# Designing a minibinder against ribonuclease P protein

Target, the ribonuclease P protein component from Veillonellaceae: MYELTKEQRLCKNHEYQLVYRRGKSYVNRRVVLYVLPRSPKQPTRIGFVTGKKIGCAVERNRCRRLMKEVYRLHQFELRDGFDLVLIGRSSLKYAGYKDAEHSILQLFRHARVLKKK

Starting binder, 92 residues: EEEEELSEEELEKKAIRGMIQGFLLIRDDLREFIQTGKAKENPEAALQMYEMLLLLREVIKELVEGYDAEKEFPDFKLVENSTIFDEYKASQ

Modelled complex:
């Protein structure tokens, strides 16, 4: 399995701000996805966000790892050229991998960020 | 400004602060759109900005809950107390 590199992560305030201001949002019960189109010649990057409402540090870390694992296992199915922010909602706390995978892939399909097969 | 990849919590705070700033910028954009009369010329664009602000407010509230918001997110009160939603409704 491939690790997510630093170059695949959003890490600066203005990068996040631009995604929220100019990007499109997609929502379901477990997650929120923001999508900002960039140059298709640039690799897709992602940020993962949880809030303290999810629970204690252990629970938040679990939810963050869950979203990262779904993304990591599906990253080669995504087109290049996007900045993404994936936000875990309170109900993600109770999700297993398959539930999180379903919720995240649903939004990727709605946002049309997946490669065509 | 120096990158801080050492803490996942600090990365999350940067993302939340960016979200708050995004709200404030869209709020200013919508307010200008209303005040200049452009919202009447293109009501779909105004509605889109309004809906973006509604979602951002909901998500920001969810994400900051449990933090000491006055210390960590001083601008959150500007999101929480924003009048932009009333301004939009009055402009209808």
């Amino acid at each position: 399995m491939y690790e997510l590199t630093k170059e695949q992560r959003l890490c600066k305030n203005h990068e996040y701000q631009l995604v929220y201001r100019r990007g499109k949002s997609y929502v379901n019960r477990r997650v929120v996805l923001y999508v900002l189109p960039r140059s298709p010649k640039q690799p897709t990057r992602i940020g993962f966000v949880t809030g303290k409402k999810i629970g204690c540090a252990v629970e938040r870390n679990r939810c963050r790892r869950l979203m990262k694992e779904v993304y990591r296992l599906h990253q080669f199915e995504l087109r290049d050229g996007f900045d993404l922010v994936l936000i875990g909602r309170s109900s993600l706390k109770y999700a297993g991998y398959k539930d999180a995978e379903h919720s995240i892939l649903q939004l990727f399909r709605h946002a049309r960020v997946l490669k065509k097969k | 400004e120096e990158e801080e990849e050492l803490s996942e919590e600090e990365l999350e705070k940067k993302a939340i602060r960016g979200m708050i700033q995004g709200f404030l910028l869209i709020r200013d954009d919508l307010r200008e759109f209303i005040q200049t009369g452009k919202a009447k010329e293109n009501p779909e664009a105004a509605l889109q900005m309004y809906e973006m602000l509604l979602l951002l407010r909901e998500v920001i509230k969810e994400l900051v809950e449990g933090y000491d918001a006055e210390k960590e997110f001083p601008d959150f009160k500007l999101v929480e107390n924003s009048t932009i939603f009333d301004e939009y409704k009055a402009s209808q």

The site combines an aromatic and hydrophobic surface (target Tyr16, Tyr20, Tyr34, Val49 and Ile87) with many basic residues, including target Arg21, Lys53, Arg64 and Arg89. The binder meets it with two helices and a loop.

All structures and binding changes described here are computed predictions, not experimental observations. Each round makes substitutions in the template, the best design so far.

## Round 1

Glu3Trp + Met19Thr changes a loop residue with no lasting target contact and a helix 1 methionine resting on target Tyr20 and Ile87. Predicted affinity decreases relative to the template. The variant has no reliable bound arrangement; threonine may be too short and polar to replace methionine.

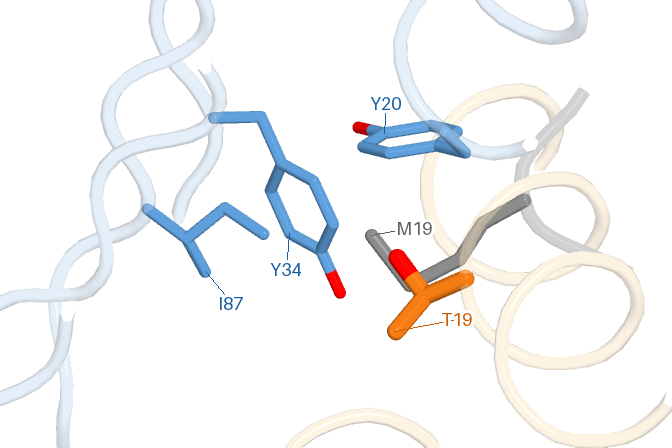
Met19Thr near target Tyr20, Tyr34 and Ile87, with the old side chain gray, the new one orange and target residues blue. Here and below, any dashes link polar atoms that lie close in one sampled model; only those that persist from model to model count as bonds in the text.

## Round 2

In Glu12Ser + Ile16Tyr + Leu63Gln, the original glutamate hydrogen-bonds to target Thr50 and pairs with Arg64. The isoleucine grazes target Val49, and the leucine covers Val49, Thr50 and Ile87. The computed verdict is an impaired binder. Its placement is uncertain, perhaps because polar and hydrophobic anchors disappear together.

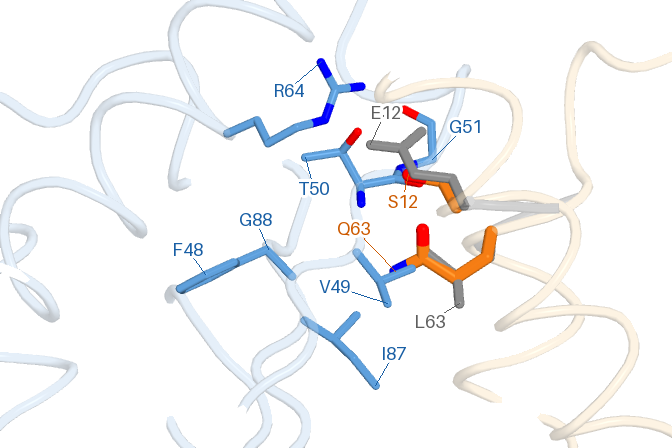
Glu12Ser + Leu63Gln overlaid on the earlier pose, near target Val49, Thr50, Arg64 and Ile87.

## Round 3

Lys14Arg + Ile16Val + Leu25Val replaces two residues with marginal contacts and a leucine lying against target Gln17 and Arg21. The combination appears to impair modelled binding. Binder Arg14 hydrogen-bonds to target Asn13, but neither valine holds a contact, and binder Asp29 loses its salt bridge to target Arg21. The losses probably outweigh the new bond.

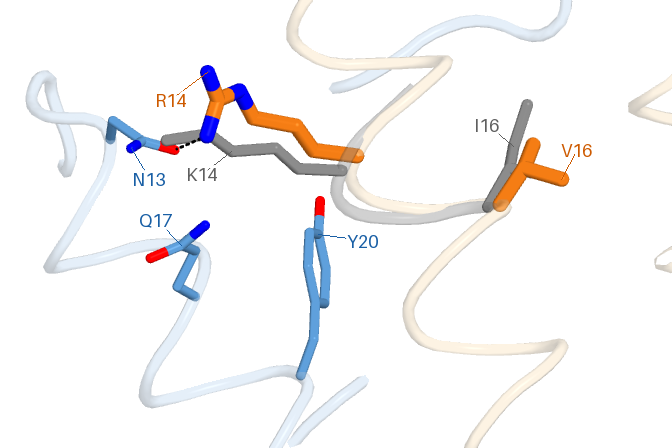
Lys14Arg + Ile16Val near target Asn13, Gln17 and Tyr20, with the old binder overlaid on the new pose.

## Round 4

Glu8Tyr + Arg17Thr + Leu63Trp replaces an acid paired with target Arg9, Arg64 and Lys68, an arginine brushing Asn13, and the leucine over Val49, Thr50 and Ile87. Expected affinity falls below the template's. No dependable complex emerges; lost charge pairing and tryptophan's bulk are both plausible causes.

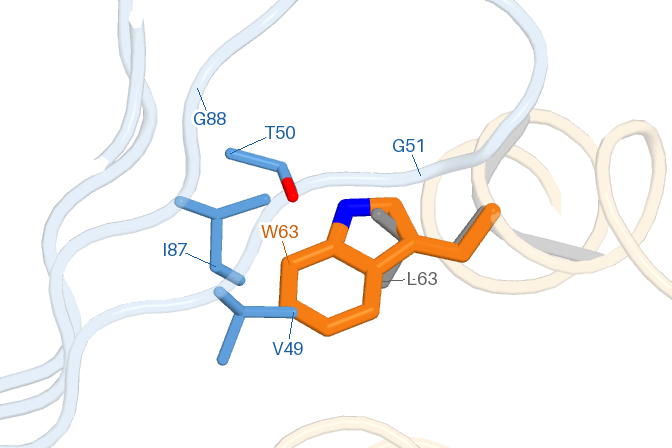
Leu63Trp overlaid on the earlier pose, near target Val49, Thr50 and Ile87.

## Round 5

Gly18Tyr + Tyr67Gln changes a glycine skimming target Asn13, Tyr16, Gln17 and Tyr20, and a loop tyrosine leaning on target Lys52. The predicted verdict is a weaker binder. Its contacts cannot be assigned confidently, but tyrosine may not fit where helix 1 runs so near the target.

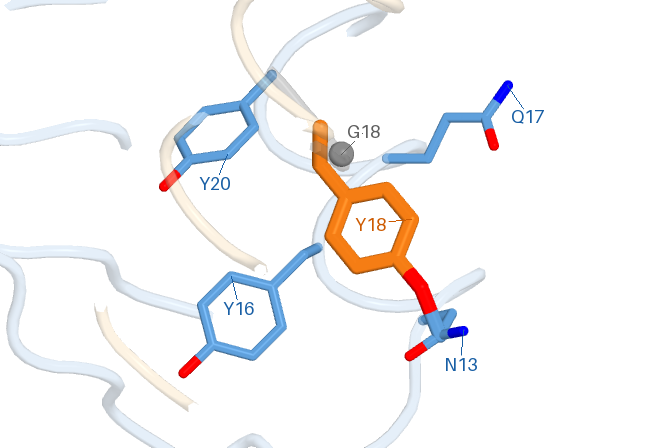
Gly18Tyr near target Asn13, Tyr16, Gln17 and Tyr20.

## Round 6

Glu12Asp shortens the acid that engages target Arg64 and both the backbone and side chain of Thr50. It appears to improve predicted binding and enters the template. Aspartate keeps these bonds, binder Ala15 gains packing against target Val49, and binder Glu62 bonds to the target Ser90 backbone, although binder Glu8 releases target Arg9. The shorter acid may seat the helix more snugly.

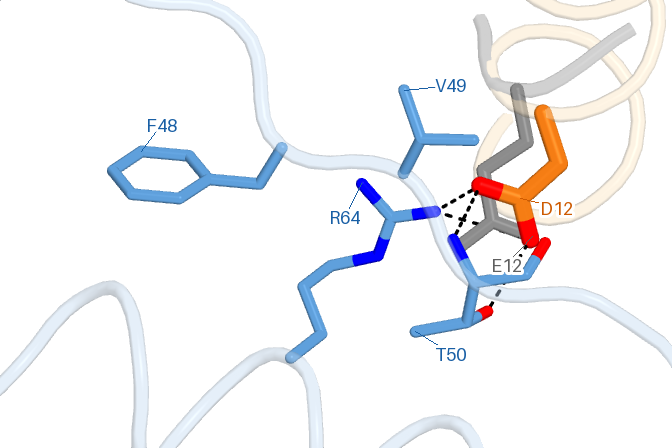
Glu12Asp near target Val49, Thr50 and Arg64.

## Round 7

Asp12His + Glu65Trp + Tyr67Gln alters that aspartate, a glutamate paired with target Lys53 and the tyrosine against target Lys52. Computed affinity drops relative to the template. Histidine retains the bond to the target Thr50 backbone and tryptophan rests on Lys53, but glutamine holds no contact. Losing both salt bridges likely contributes.

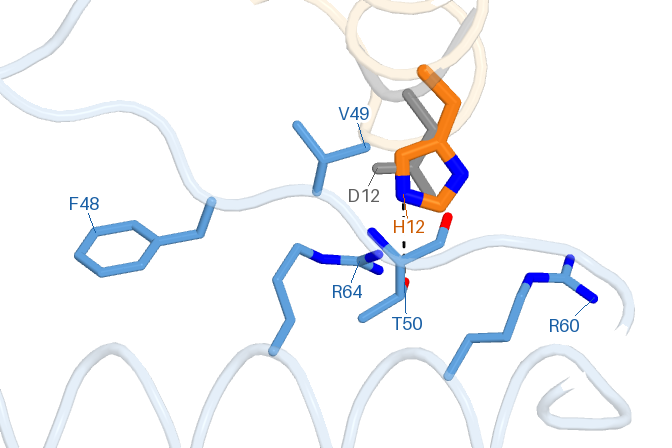
Asp12His near target Val49, Thr50, Arg60 and Arg64.

## Round 8

Glu9Tyr replaces a helix 1 acid paired with target Lys52 and Arg60. The modelled verdict is a roughly equivalent binder, so the template stays. Tyrosine only brushes target Arg60, while binder Glu8 regains target Arg9. The lost salt bridges may be worth little, or the regained one may compensate.

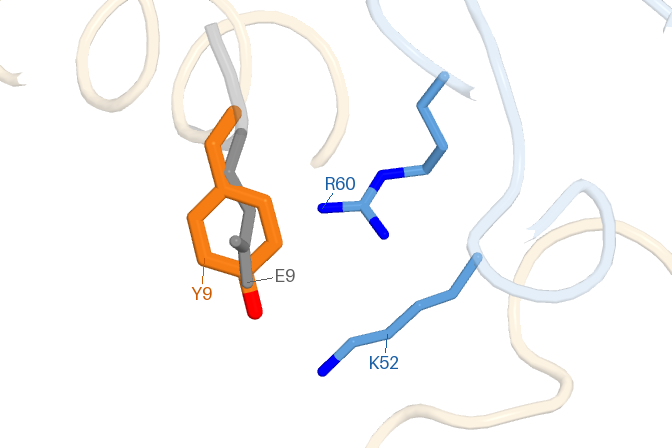
Glu9Tyr near target Lys52 and Arg60.

## Round 9

Lys14Glu + Gly18Ala changes a lysine whose backbone bonds to target Asn13 and the glycine just reaching Asn13, Gln17 and Tyr20. The pair appears to improve computed binding and is carried forward. The backbone bond persists, and alanine nestles against target Tyr16, Gln17 and Tyr20, although binder Leu11 leaves target Cys11. A methyl group plausibly fills a small gap, while glutamate suits the basic target; their contributions cannot be separated.

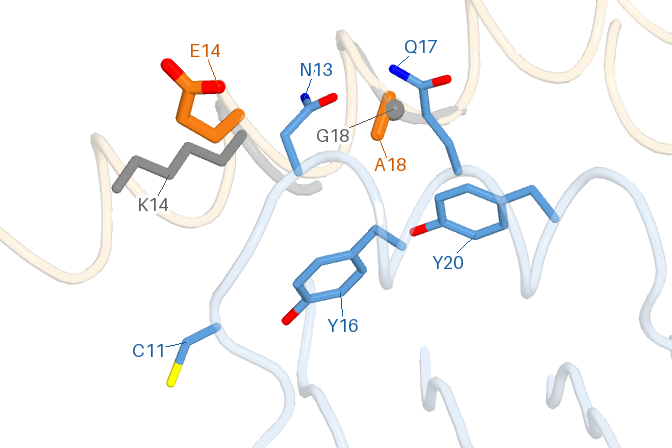
Lys14Glu + Gly18Ala near target Asn13, Tyr16, Gln17 and Tyr20.

## Round 10

Leu56Val changes a helix 2 residue packed against target Tyr34. Predicted affinity falls far below the template's. Valine scarcely reaches the ring, suggesting that leucine's length matters. Valine's lower helix propensity may add to the cost.

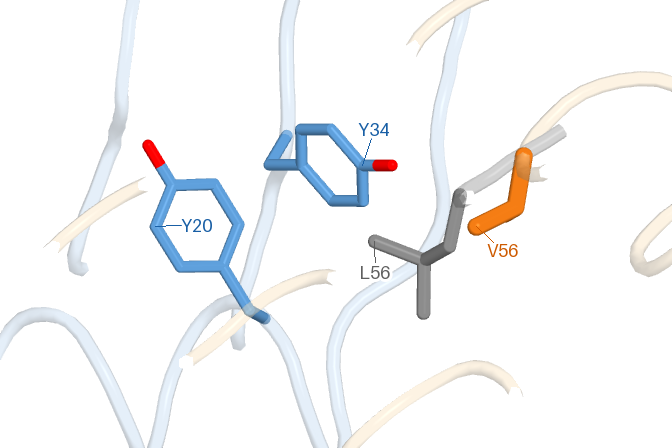
Leu56Val near target Tyr20 and Tyr34.

## Round 11

Glu5Asp shortens a loop residue with no stable target partner. The computed verdict is an approximately equivalent binder, and the template is unchanged. Aspartate also finds no partner, which probably explains the tie, although binder Met19 loses contact with target Ile87.

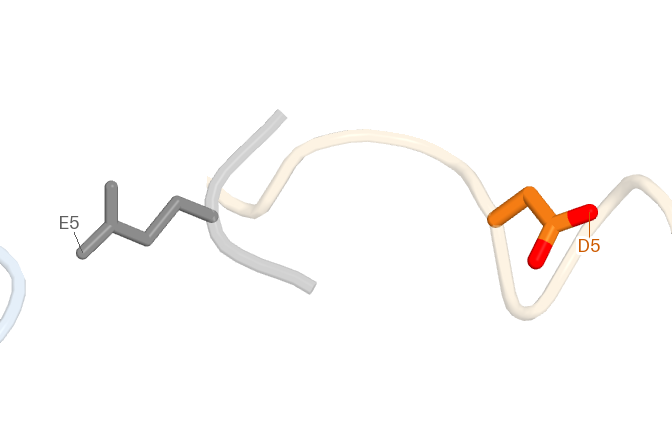
Glu5Asp with the old binder overlaid on the new pose and no target residue near enough to draw.

## Round 12

Glu8Gln + Val59Arg replaces the acid paired with target Arg64 and Lys68 and a helix 2 valine against target Ile87. The pair appears to impair modelled binding severely. No trustworthy pose results. Neutralizing an acid and placing a long cation on a hydrophobic patch could both be costly against this basic protein.

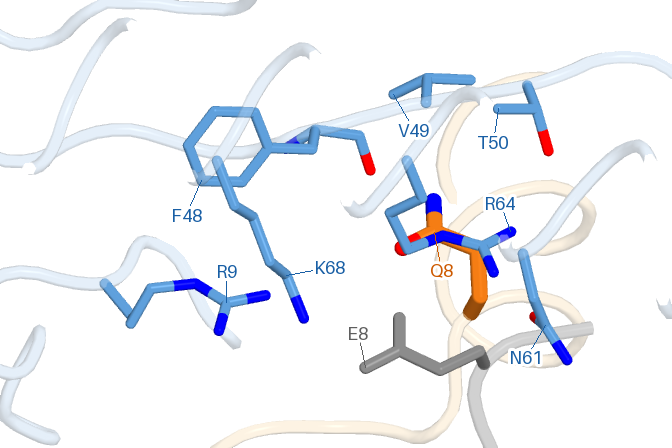
Glu8Gln overlaid on the earlier pose, near target Arg9, Arg64 and Lys68.

## Round 13

Glu8Asp + Gly22Ala changes the same acid and a helix 1 glycine without persistent contacts. Expected affinity rises far above the template's, and both substitutions are kept. Aspartate pairs with target Arg64 but not Lys68, and alanine fits against target Tyr20 and Arg21. Binder Ala15 and Gln21 gain hydrogen bonds to target Tyr20 and Gln17, respectively, while binder Met19 and Leu56 lose packing against target Ile87 and Tyr34. Alanine may fill a gap and stiffen the helix, but neither substitution is tested alone.

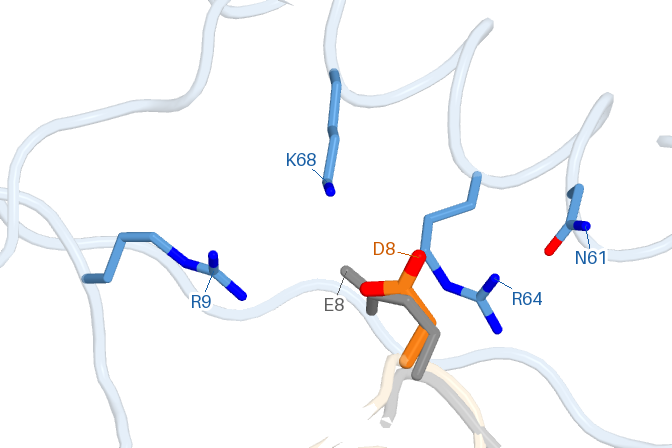
Glu8Asp near target Arg9, Arg64 and Lys68.

## Round 14

Gln21Ser + Met52Tyr replaces the glutamine bonded to target Gln17 and a helix 2 methionine grazing target Tyr20 and Arg21. The predicted verdict is an impaired binder. Tyrosine bonds to the target Tyr20 backbone and touches Tyr34, but serine meets Gln17 without a hydrogen bond, and binder Glu9 releases target Lys52. These losses may outweigh the added packing.

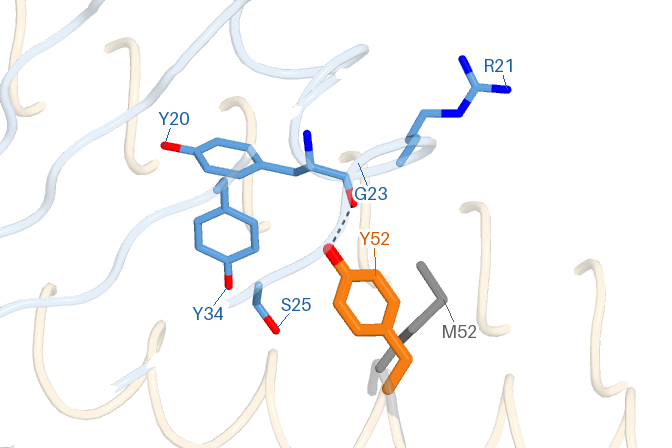
Met52Tyr near target Tyr20, Arg21 and Tyr34.

## Round 15

Glu5Phe + Asp12Leu changes the unpartnered loop residue and the aspartate engaging target Val49, Thr50 and Arg64. The pair appears to weaken computed binding greatly. Phenylalanine finds no lasting contact. Leucine touches target Val49 and Arg64 but cannot make the polar bonds, and binder Asp8 and Glu9 each lose a salt bridge. Disruption of this network is the likely cause.

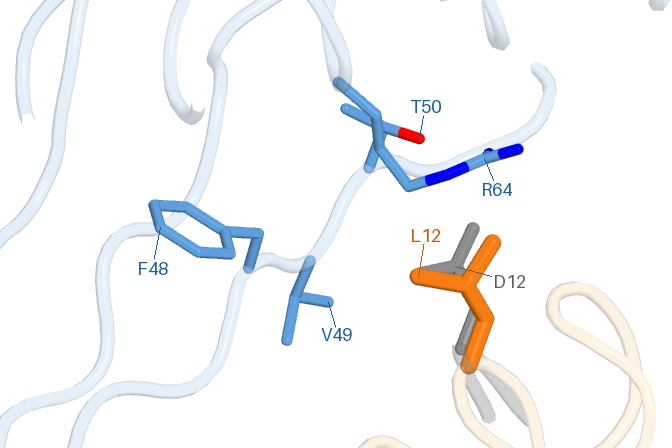
Asp12Leu near target Val49, Thr50 and Arg64.

## Round 16

Leu11Trp + Ala15Leu + Met19Ile alters a leucine brushing target Arg9 and Cys11, an alanine against target Tyr16 and Val49, and the methionine on target Tyr20. Modelled affinity drops sharply relative to the template. All three new residues touch the target, but binder Asp12 loses target Val49, and binder Ala18 loses target Asn13 and Tyr16. The extra bulk may lift helix 1 away.

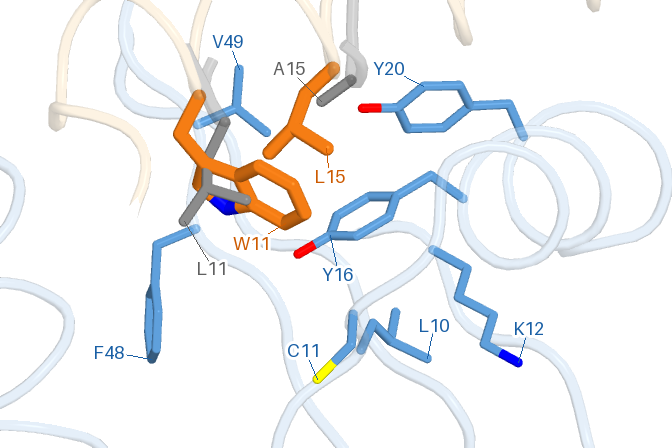
Leu11Trp + Ala15Leu near target Cys11, Tyr16, Tyr20 and Val49.

## Round 17

Met52Lys + Val59Ile + Glu65Asp changes the methionine near target Tyr20 and Arg21, the valine on Ile87 and the acid paired with Lys53. The computed verdict is an improved binder, which becomes the template. Lysine bonds to the target Arg21 backbone, isoleucine meets target Val32, and aspartate keeps the backbone bond to target Lys53 without the salt bridge. Target Arg64 switches its salt bridge from binder Asp8 to Glu9. The new bond and altered packing may help, but individual effects are unresolved.

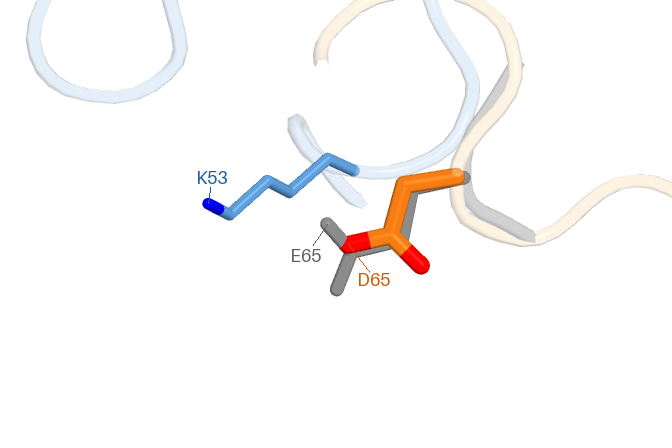
Glu65Asp beside target Lys53.

## The resulting design

The best design overall comes from round 17: EEEEELSDEELDKEAIRAMIQAFLLIRDDLREFIQTGKAKENPEAALQMYEKLLLLREIIKELVDGYDAEKEFPDFKLVENSTIFDEYKASQ

It carries Glu8Asp + Glu12Asp + Lys14Glu + Gly18Ala + Gly22Ala + Met52Lys + Val59Ile + Glu65Asp. Its interface is confidently modelled, and it is predicted to bind far better than the starting design.

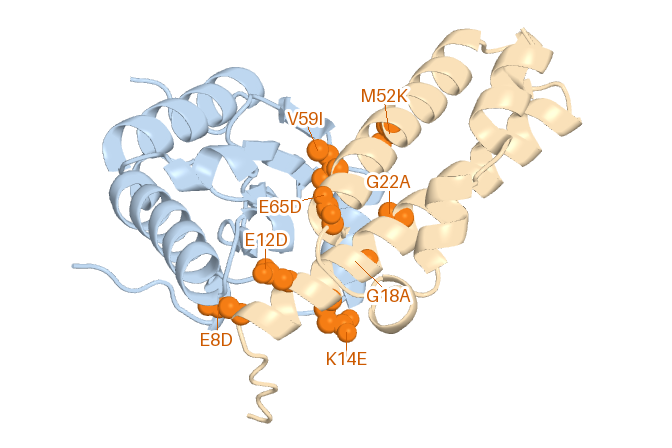
The final complex, with the target pale blue, the binder pale orange and side chains that differ from the start as orange spheres.

## What the target wants

The predictions favor short acids early in binder helix 1. Asp12, facing target Thr50 and Arg64, has the clearest support; Asp8 is supported only jointly with Ala22. Binder position 9 tolerates tyrosine, so not every salt bridge is needed.

Further along, they favor alanines at binder positions 15, 18 and 22, close against target Tyr16 and Tyr20, with binder Met19 packing alongside and Gln21 bonding to target Gln17.

On helix 2, they favor aliphatic side chains: binder Leu56 against target Tyr34, Ile59 against Val32, and Leu63 against Val49 and Ile87. Binder Lys52 adds a hydrogen bond, while Glu58 and Glu62 pair with target Arg89.

The predictions argue directly against valine at binder position 56. On evidence from combined substitutions only, they also discourage removing the acids at 8 and 12, adding bulk at 15 or 18, placing arginine at 59, or replacing Leu63 with a polar or much larger residue.